# Changing a minibinder against a bacterial DUF6484 domain-containing protein

The binder covered a patch of β-strands on a bacterial DUF6484 domain-containing protein, where leucines and glycines lay beside a loop bearing prolines and acidic residues. The 83-residue minibinder met this surface with its first two helices.

Target sequence: MQTTQIENNDTQISQKIEGVVIGLLLSINNDGSPLVAFPRNPDEAAIPARSTVAMQSKDVGCEVALMFEGGDSRMPLIIGKIQQVVTEKNAQDESANAELDGESIVLSARQNITLKCGKASITLTKSGKVILRGAYVLSRSSGVNRIKGGSVQIN

Starting binder: NDDEEIYRIMEQIIPILKRFFKDSDAKQAKRLLKAAYRTLANYAKKAPDKDSEEAEKLLKSIAKLFKEAEEALKELKEREKKQ

A model of the two together, with the target as the first chain:
């Protein structure tokens, strides 16, 4: 059902947006159209924008510089991306690391490591959990297959 | 994967939204919050076969951001009434 609210002044265009406005890239539509929000957003939804720069999925969540075609808040135009200033060393980032020394491979991360293939996964967590999930789990050895813990629960 | 991408996006936009809220009136801030919430919620809904535990955690994080923003707007409005 479409209930149209008629505004008292027919069009709410008394307020033109001039100059550069900093907005937020919230998503990219399937057709590649960026969706933005900004302080003077005209709706309770993200607004489609045109762009003079390429927008990639990694840009979602970042600030963008906007201008408005004809000053119209429904016509945002992305004219640039706001670059983030790195204030901490990258060693403090929670990026995954792999060490290869010809004898071993060590994978480390500060929060978790997940090996995933479809519905199967192995997850290591910061708290020390090792979580094995899958539709089928087989543990097999030609020698001893040992399970030890403070308690063991089966079914 | 898609869940990690959503969490990354949330962590990036929260401080930006808080900055926008400081310079916005209550009506503008509510509009911004709803636009962000709807966008992220739609993203979470469109990830079929997602682990329900991870999806619920993501939706709880989005809801928490929304609630915090609404409380901040309510406090701002109450301050204006007392003046």
């Amino acid at each position: 059902m479409q209930t149209t609210q008629i505004e008292n002044n027919d069009t709410q265009i008394s307020q033109k947006i001039e100059g550069v406005v900093i907005g937020l890239l919230l998503s990219i539509n399937n057709d590649g159209s960026p969706l933005v929000a900004f302080p003077r957003n005209p709706d309770e939804a993200a607004i489609p924008a045109r762009s003079t720069v390429a927008m990639q999925s990694k840009d979602v969540g970042c600030e963008v510089a906007l201008m408005f075609e004809g000053g119209d808040s429904r016509m945002p135009l992305i004219i640039g991306k706001i670059q983030q200033v790195v204030t901490e060393k990258n060693a403090q980032d929670e990026s995954a690391n792999a060490e290869l020394d010809g004898e071993s491979i060590v994978l480390s991360a500060r929060q978790n490591i997940t090996l995933k293939c479809g519905k199967a996964s192995i997850t290591l967590t910061k708290s020390g959990k090792v979580i094995l999930r899958g539709a089928y789990v087989l543990s097999r050895s030609s020698g001893v297959n040992r399970i030890k813990g403070g308690s063991v629960q089966i079914n | 994967n898609d869940d990690e991408e959503i969490y990354r996006i949330m962590e990036q936009i929260i401080p930006i939204l808080k900055r926008f809220f400081k310079d916005s009136d209550a009506k503008q801030a509510k509009r911004l919050l709803k636009a962000a919430y709807r966008t992220l919620a739609n993203y979470a809904k469109k990830a079929p076969d997602k682990d329900s535990e991870e999806a619920e955690k993501l939706l709880k994080s989005i809801a928490k951001l929304f609630k915090e923003a609404e409380e901040a707007l309510k406090e701002l409005k109450e301050r204006e009434k007392k003046q």

All structures and binding outcomes here were computed, and none came from an assay. Each mutant was made from the baseline, meaning the best design so far, and compared with it. All changes were in the binder.

## Mutant 1

Predicted affinity decreased sharply with p.Asn1Ser and p.Ile9Tyr. The terminal Asn1 had no lasting contact, whereas Ile9 in helix 1 had rested against target Val60. The mutant could not be placed reliably, perhaps because tyrosine was too bulky there.

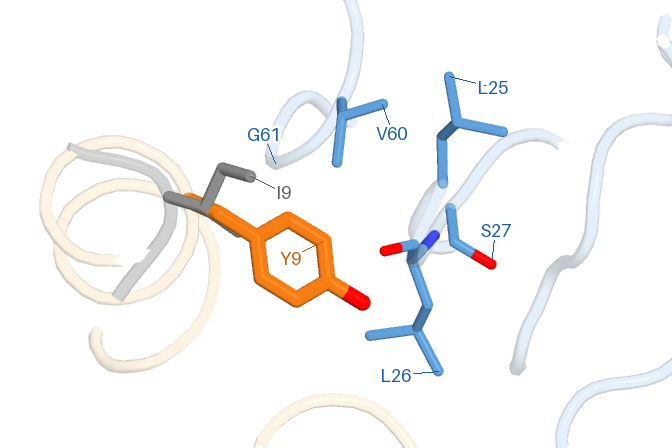
The p.Ile9Tyr change overlaid on the baseline pose near target Val60 and Gly61, with the old side chain gray, the new one orange and target residues blue. Here and below, any dashes link polar atoms that lie close in one sampled model; a bond that most other predictions lack is treated as absent in the text.

## Mutant 2

The combination of p.Ile13Phe, p.Arg19Lys and p.Arg38Thr ranked far worse. Ile13 had fitted against target Leu24 and Gly61, while Arg19 and Arg38 had formed salt bridges to target Glu63 and Glu44, respectively. No dependable complex emerged, and either crowding by the ring or loss of the Arg38 charge could have contributed.

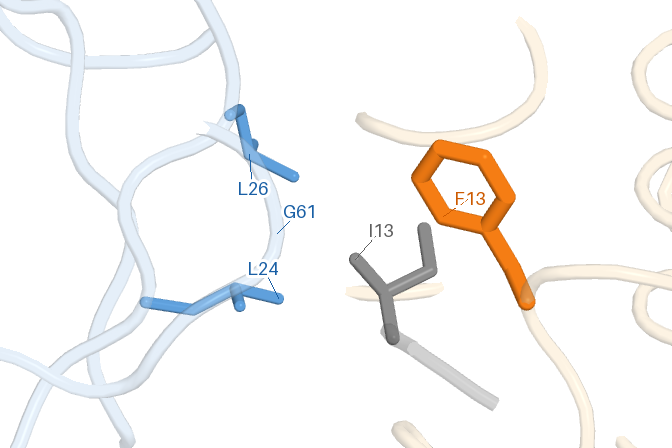
The p.Ile13Phe change on the baseline pose, beside target Leu24, Leu26 and Gly61.

## Mutant 3

With p.Glu4Gln and p.Ala36Leu, the binder greatly underperformed in silico. Glu4 had no regular partner, and Ala36 in helix 2 had only grazed target Leu26. Leucine may have held the helix away from the strand, although the binding mode was too uncertain to tell.

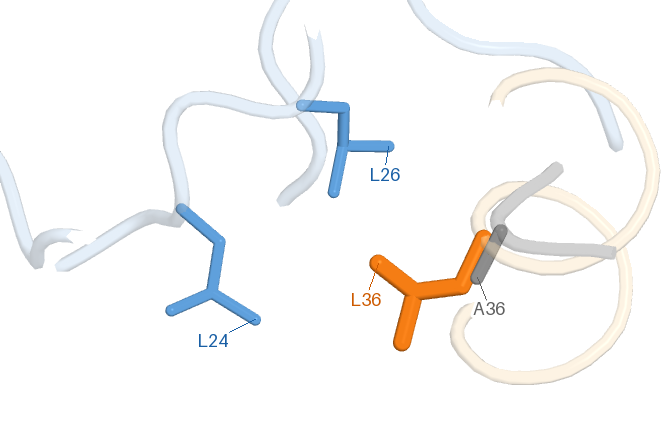
The p.Ala36Leu change with target Leu24 and Leu26.

## Mutant 4

Together, p.Phe20Ser, p.Arg31Asn and p.Ala36Ile brought a large decrease in predicted affinity. Phe20 in helix 1 had covered target Ile22, Gly23, Leu24 and Pro39. Arg31 in helix 2 had followed the target loop from Asn41 to Glu44, hydrogen-bonding to the Asn41 backbone. Losing the aromatic cover was plausibly costly, but no convincing complex remained and the three effects could not be separated.

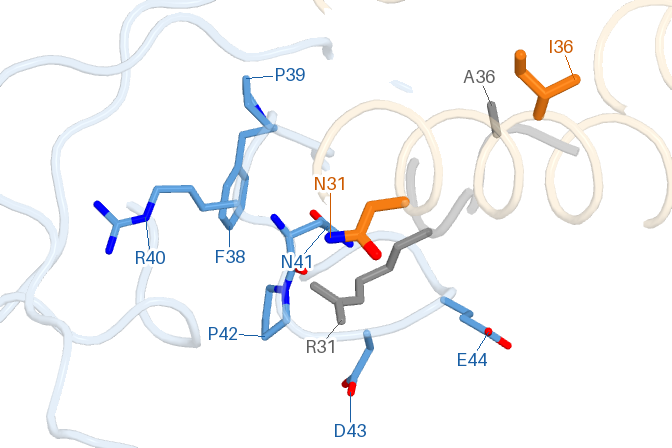
The p.Arg31Asn and p.Ala36Ile changes on the baseline pose, with target Phe38 through Glu44.

## Mutant 5

The mutant carrying p.Asn1Ser, p.Leu32Phe and p.Ala36Trp ranked much worse. Leu32 had nestled against target Ala37, Phe38 and Pro39, one helical turn from binder Ala36. Two large rings on that face may have prevented a close approach, consistent with the lack of a settled placement.

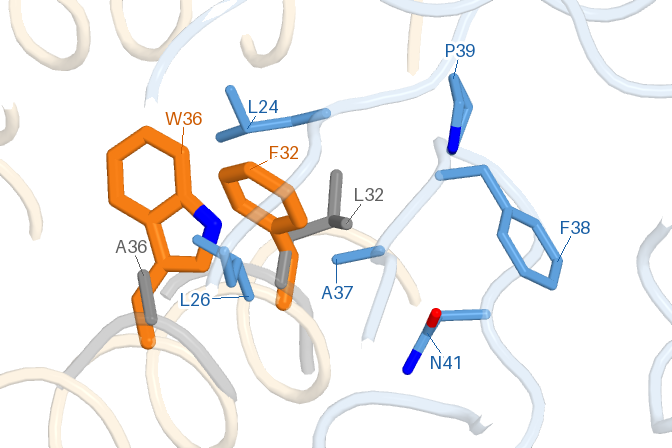
The p.Leu32Phe and p.Ala36Trp changes on the baseline pose, near target Leu26, Ala37, Phe38 and Pro39.

## Mutant 6

After p.Arg8Tyr and p.Phe20Val, predicted affinity decreased steeply. Arg8 had donated a hydrogen bond to the backbone of target Val60. The new contacts were unresolved, but short, branched valine probably could not span the surface under Phe20.

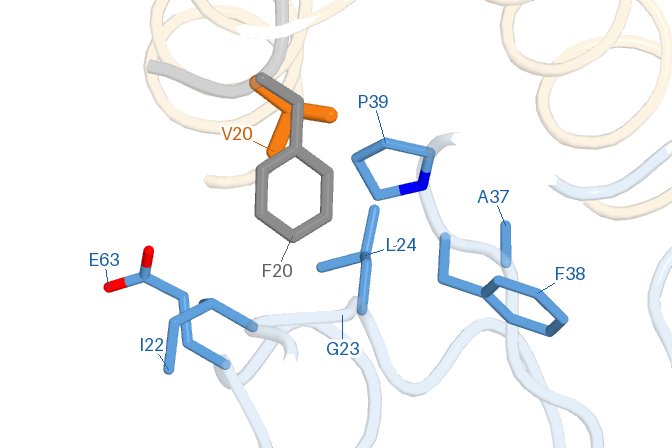
The p.Phe20Val change beside target Ile22, Gly23, Leu24 and Pro39.

## Mutant 7

At the same positions, p.Arg8Ser and p.Phe20Leu underperformed heavily in silico, leaving no trustworthy complex. Serine was probably too short to reach target Val60. Leucine kept position 20 hydrophobic but lacked a broad, flat ring, and either loss might have mattered.

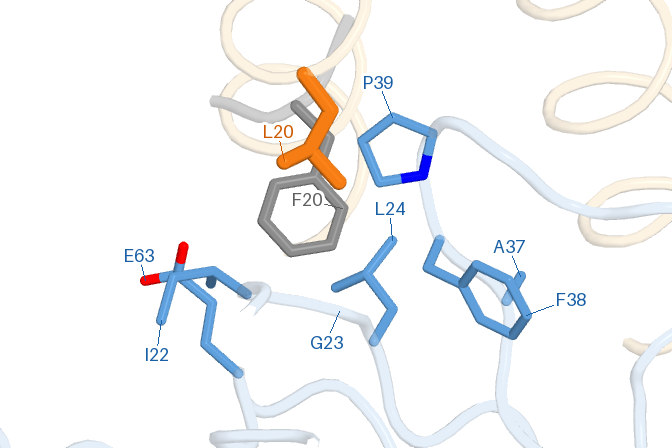
The p.Phe20Leu change beside target Ile22, Gly23, Leu24 and Pro39.

## Mutant 8

Three adjacent changes, p.Lys34His, p.Ala35Val and p.Ala36Gly, left the binder ranking far worse. Lys34 had paired with the charge of target Glu44, and Ala35 had touched target Ala45 while sharing a backbone hydrogen bond with that same glutamate. The mutant's position was uncertain. Valine may have crowded this close approach, and glycine may have loosened helix 2.

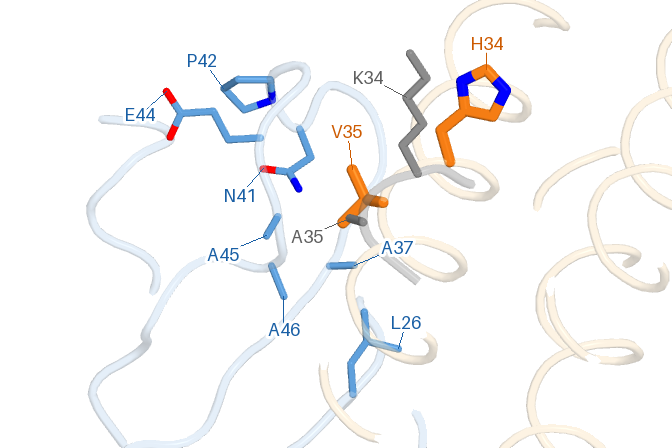
The p.Ala35Val and p.Lys34His changes near target Glu44, Ala45 and Ala46.

## Mutant 9

With p.Phe20Trp, p.Lys34Arg and p.Tyr43Glu, predicted affinity increased, and all three entered the baseline. Trp20 kept target Gly23, Leu24 and Pro39, gave up Ile22 and reached Ala37 and Phe38, suggesting that the larger ring bridged strand and loop well. Arg34 preserved the salt bridge to target Glu44, and Glu43 met target Ser27, where tyrosine had made no consistent contact.

Elsewhere, binder Gln28 gained contact with target Pro39 and Arg40, including a hydrogen bond to the Pro39 backbone, while binder Leu32 lost target Ala37. No single change could take the credit.

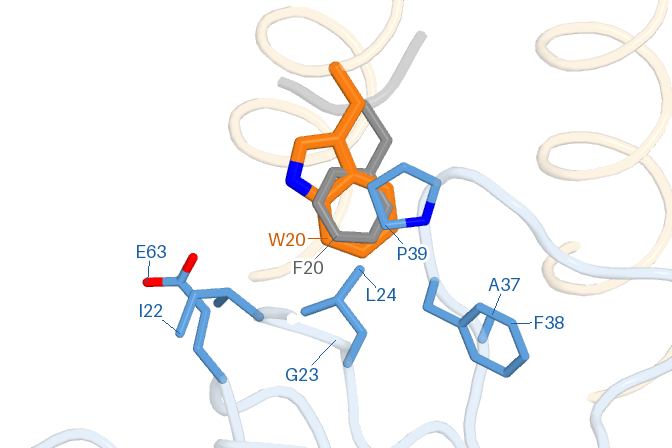
The p.Phe20Trp change among target Gly23, Leu24, Ala37, Phe38 and Pro39.

## Mutant 10

Combining p.Arg31Tyr and p.Arg34Phe with the reversion p.Glu43Tyr gave a far worse ranking. Both arginines had lain against the target's acidic loop, and Glu43 against target Ser27. No reliable arrangement was found. The salt bridge to target Glu44 was no longer possible from position 34, and rigid rings may have suited the polar loop poorly.

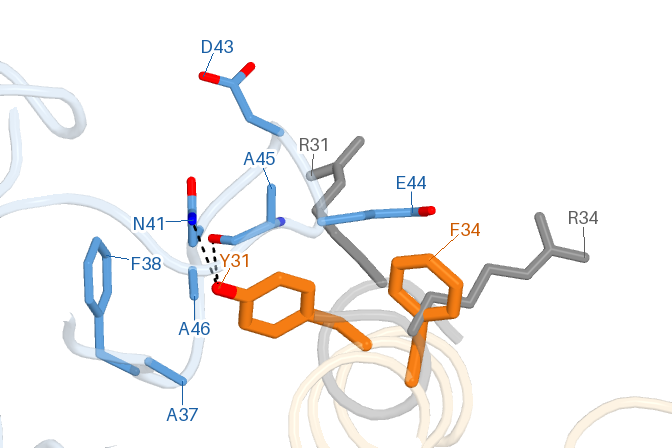
The p.Arg31Tyr and p.Arg34Phe changes near target Asn41, Asp43 and Glu44.

## Mutant 11

The pair p.Ile9Val and p.Ser24Met outperformed the baseline in silico and was carried forward. Valine still reached target Val60 with one carbon fewer. In the binder's interhelical loop, Met24 settled against target Pro39, where serine had lacked a stable partner, plausibly extending the hydrophobic cover.

Binder Trp20 regained target Ile22 and ceded target Ala37 to binder Leu32, while binder Gln28 let go of target Pro39.

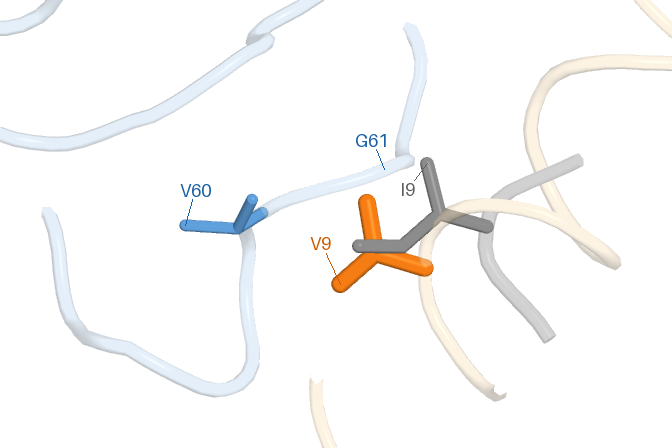
The p.Ile9Val change with target Val60 and Gly61.

## Mutant 12

The mutant with p.Arg31Asn, p.Arg34Ala and p.Leu40Met ranked better and became the baseline. Arg31 had stretched over target Pro42, Asp43 and Glu44. Of these, the shorter Asn31 touched only Asp43, but it kept the hydrogen bond to the target's Asn41 backbone and added one to the Asp43 backbone, a natural role for an amide. Asparagine here was therefore unlikely to explain mutant 4 alone.

Ala34 still touched target Glu44, so its former salt bridge appeared dispensable in this setting. Met40, like leucine, only brushed target Leu26, which binder Ile13 now reached.

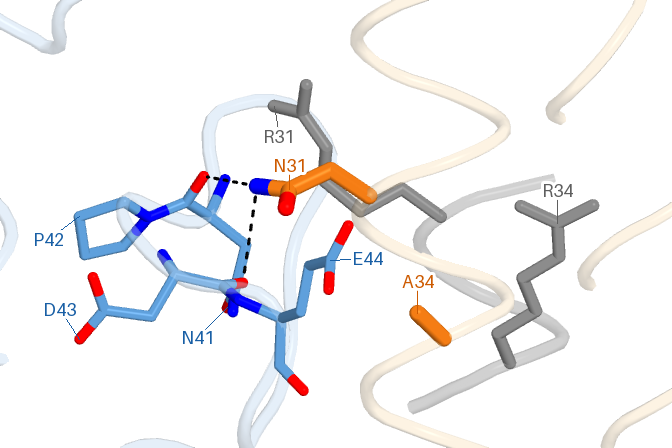
The p.Arg31Asn and p.Arg34Ala changes along target Asn41 through Glu44.

## Mutant 13

Predicted affinity was essentially unchanged by p.Met24Leu and p.Leu32Met, and the baseline stayed. Leucine at binder position 24 maintained contact with target Pro39, and Met32 added that proline to target Ala37 and Phe38. Binder Arg8 and Ala35 gained hydrogen bonds to the backbones of target Ser57 and Glu44, respectively, while binder Ile13 lost target Leu24. These similarly sized nonpolar residues seemed interchangeable, at least as a pair.

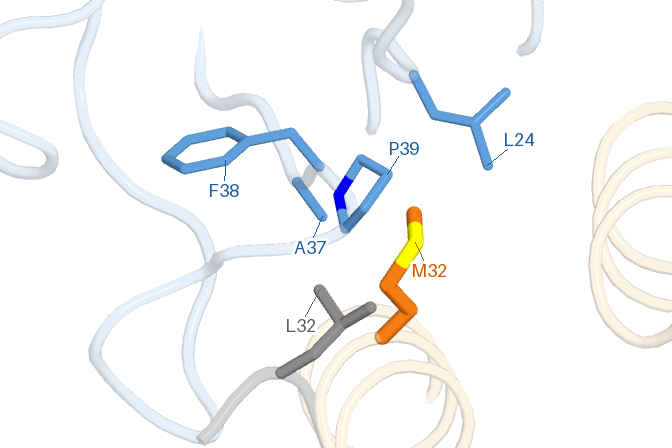
The p.Leu32Met change beside target Ala37, Phe38 and Pro39.

## Mutant 14

Introducing p.Val9Tyr, p.Trp20Tyr and p.Ala36His decreased predicted affinity greatly. Val9 and Ala36 had sat against target Val60 and Leu26, and Trp20 had spanned target Ile22 to Leu24, Pro39 and Glu63. Without a credible complex, crowding at positions 9 and 36 remained an inference, and Tyr20 could not be judged alone.

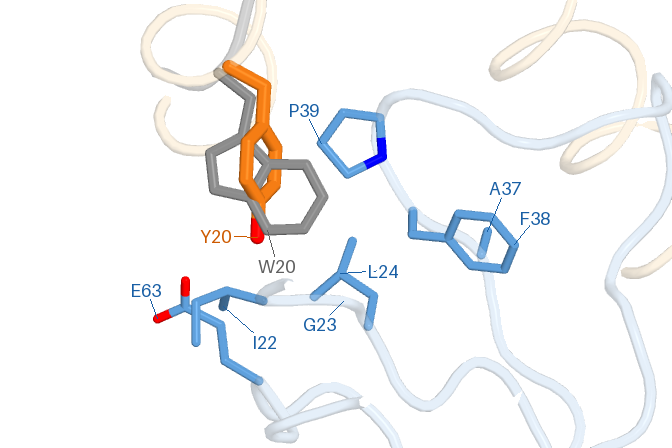
The p.Trp20Tyr change on the baseline pose, near target Ile22, Leu24, Pro39 and Glu63.

## Mutant 15

The set p.Trp20Asn, p.Lys27Gly and p.Leu32Ala underperformed by a wide margin in silico. Lys27 had no persistent contact, but Trp20 and Leu32 had together covered the target around Leu24 and Ala37 to Pro39. Shrinking both probably removed too much nonpolar surface, and the binder found no definite seat.

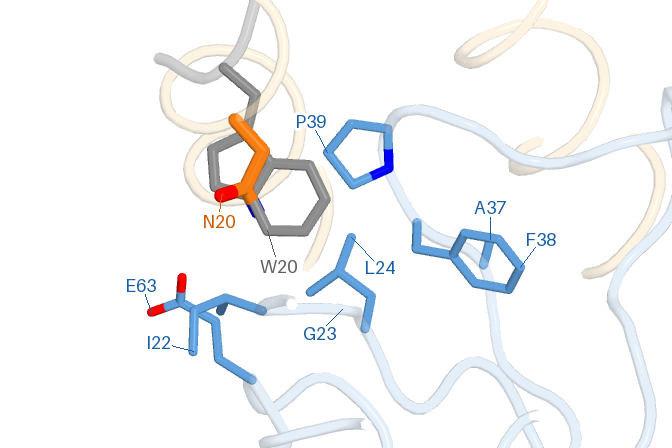
The p.Trp20Asn change on the baseline pose, near target Leu24, Ala37, Phe38 and Pro39.

## Mutant 16

With p.Asn1Tyr, p.Arg19Glu and p.Ala35Glu, the design ranked far worse. Asn1 had lain outside the interface, Arg19 had paired with target Glu63, and Ala35 had touched target Ala45. The geometry was unresolved, but the new carboxylates were likely repelled by target Glu63 and the acidic loop.

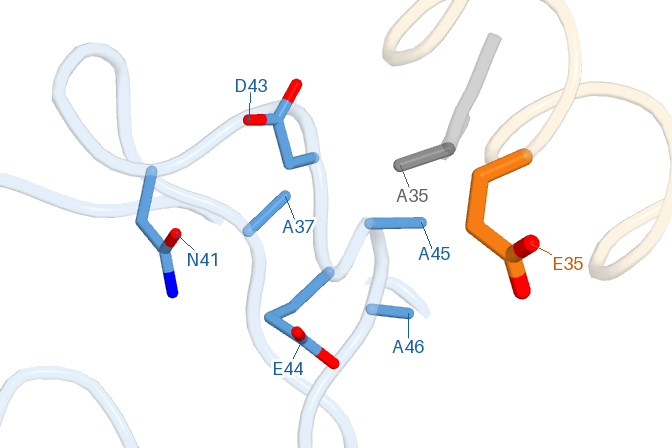
The p.Ala35Glu change near target Asp43, Glu44 and Ala45.

## Mutant 17

The changes p.Ile13Phe, p.Glu43Ala and p.Lys46Leu sharply decreased predicted affinity. Ile13 had lain among target Leu24, Leu26 and Gly61, Glu43 had met target Ser27, and Lys46 had skimmed target Asn29. As in mutant 2, Phe13 accompanied an unreliable placement, suggesting limited room without isolating the cause.

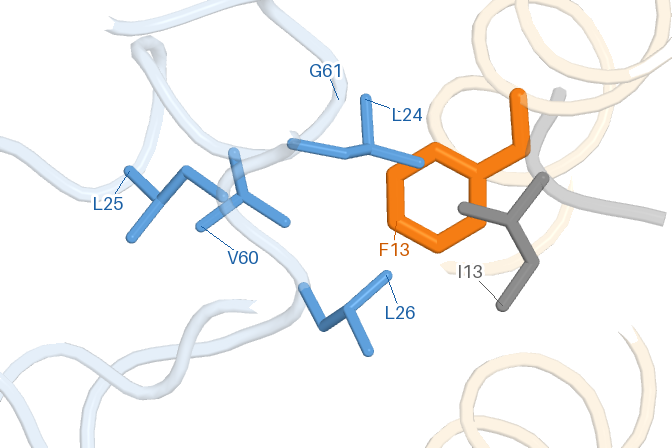
The p.Ile13Phe change among target Leu24, Leu26 and Gly61.

## What this target wants from a binder

Mutant 12 was the best design, ranking far better than the start with a confidently predicted interface. It carried p.Ile9Val, p.Phe20Trp, p.Ser24Met, p.Arg31Asn, p.Lys34Ala, p.Leu40Met and p.Tyr43Glu.

Final binder: NDDEEIYRVMEQIIPILKRWFKDMDAKQAKNLLAAAYRTMANEAKKAPDKDSEEAEKLLKSIAKLFKEAEEALKELKEREKKQ

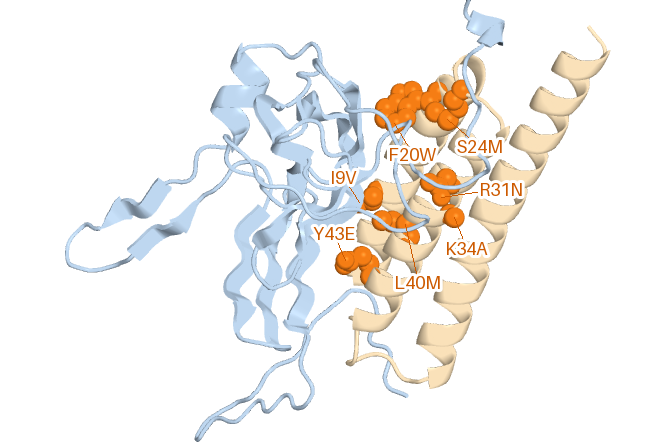
The final complex, with the target pale blue, the binder pale orange and side chains that differ from the start as orange spheres.

The predictions favored a hydrophobic center, with binder Ile13, Ile16 and Leu17 around target Leu24, and a broad ring, tryptophan in the best design, at position 20. They also favored valine or isoleucine at 9 against target Val60, leucine or methionine at 24 and 32 along target Ala37 to Pro39, and alanine at 35 and 36.

At the polar rim, the favored design used Arg8, Asn31 and Arg38 to hydrogen-bond to the target backbone, Arg19 to pair with target Glu63, and Glu43 to meet target Ser27. Position 34 did not need a charge.

The predictions disfavored mutants with rings at binder positions 9, 13, 31, 32 or 34, nonaromatic residues at 20, replacements for Ala35 or Ala36, or acids facing the target's glutamates. Because every mutant combined changes, these preferences remained inferences about the individual positions.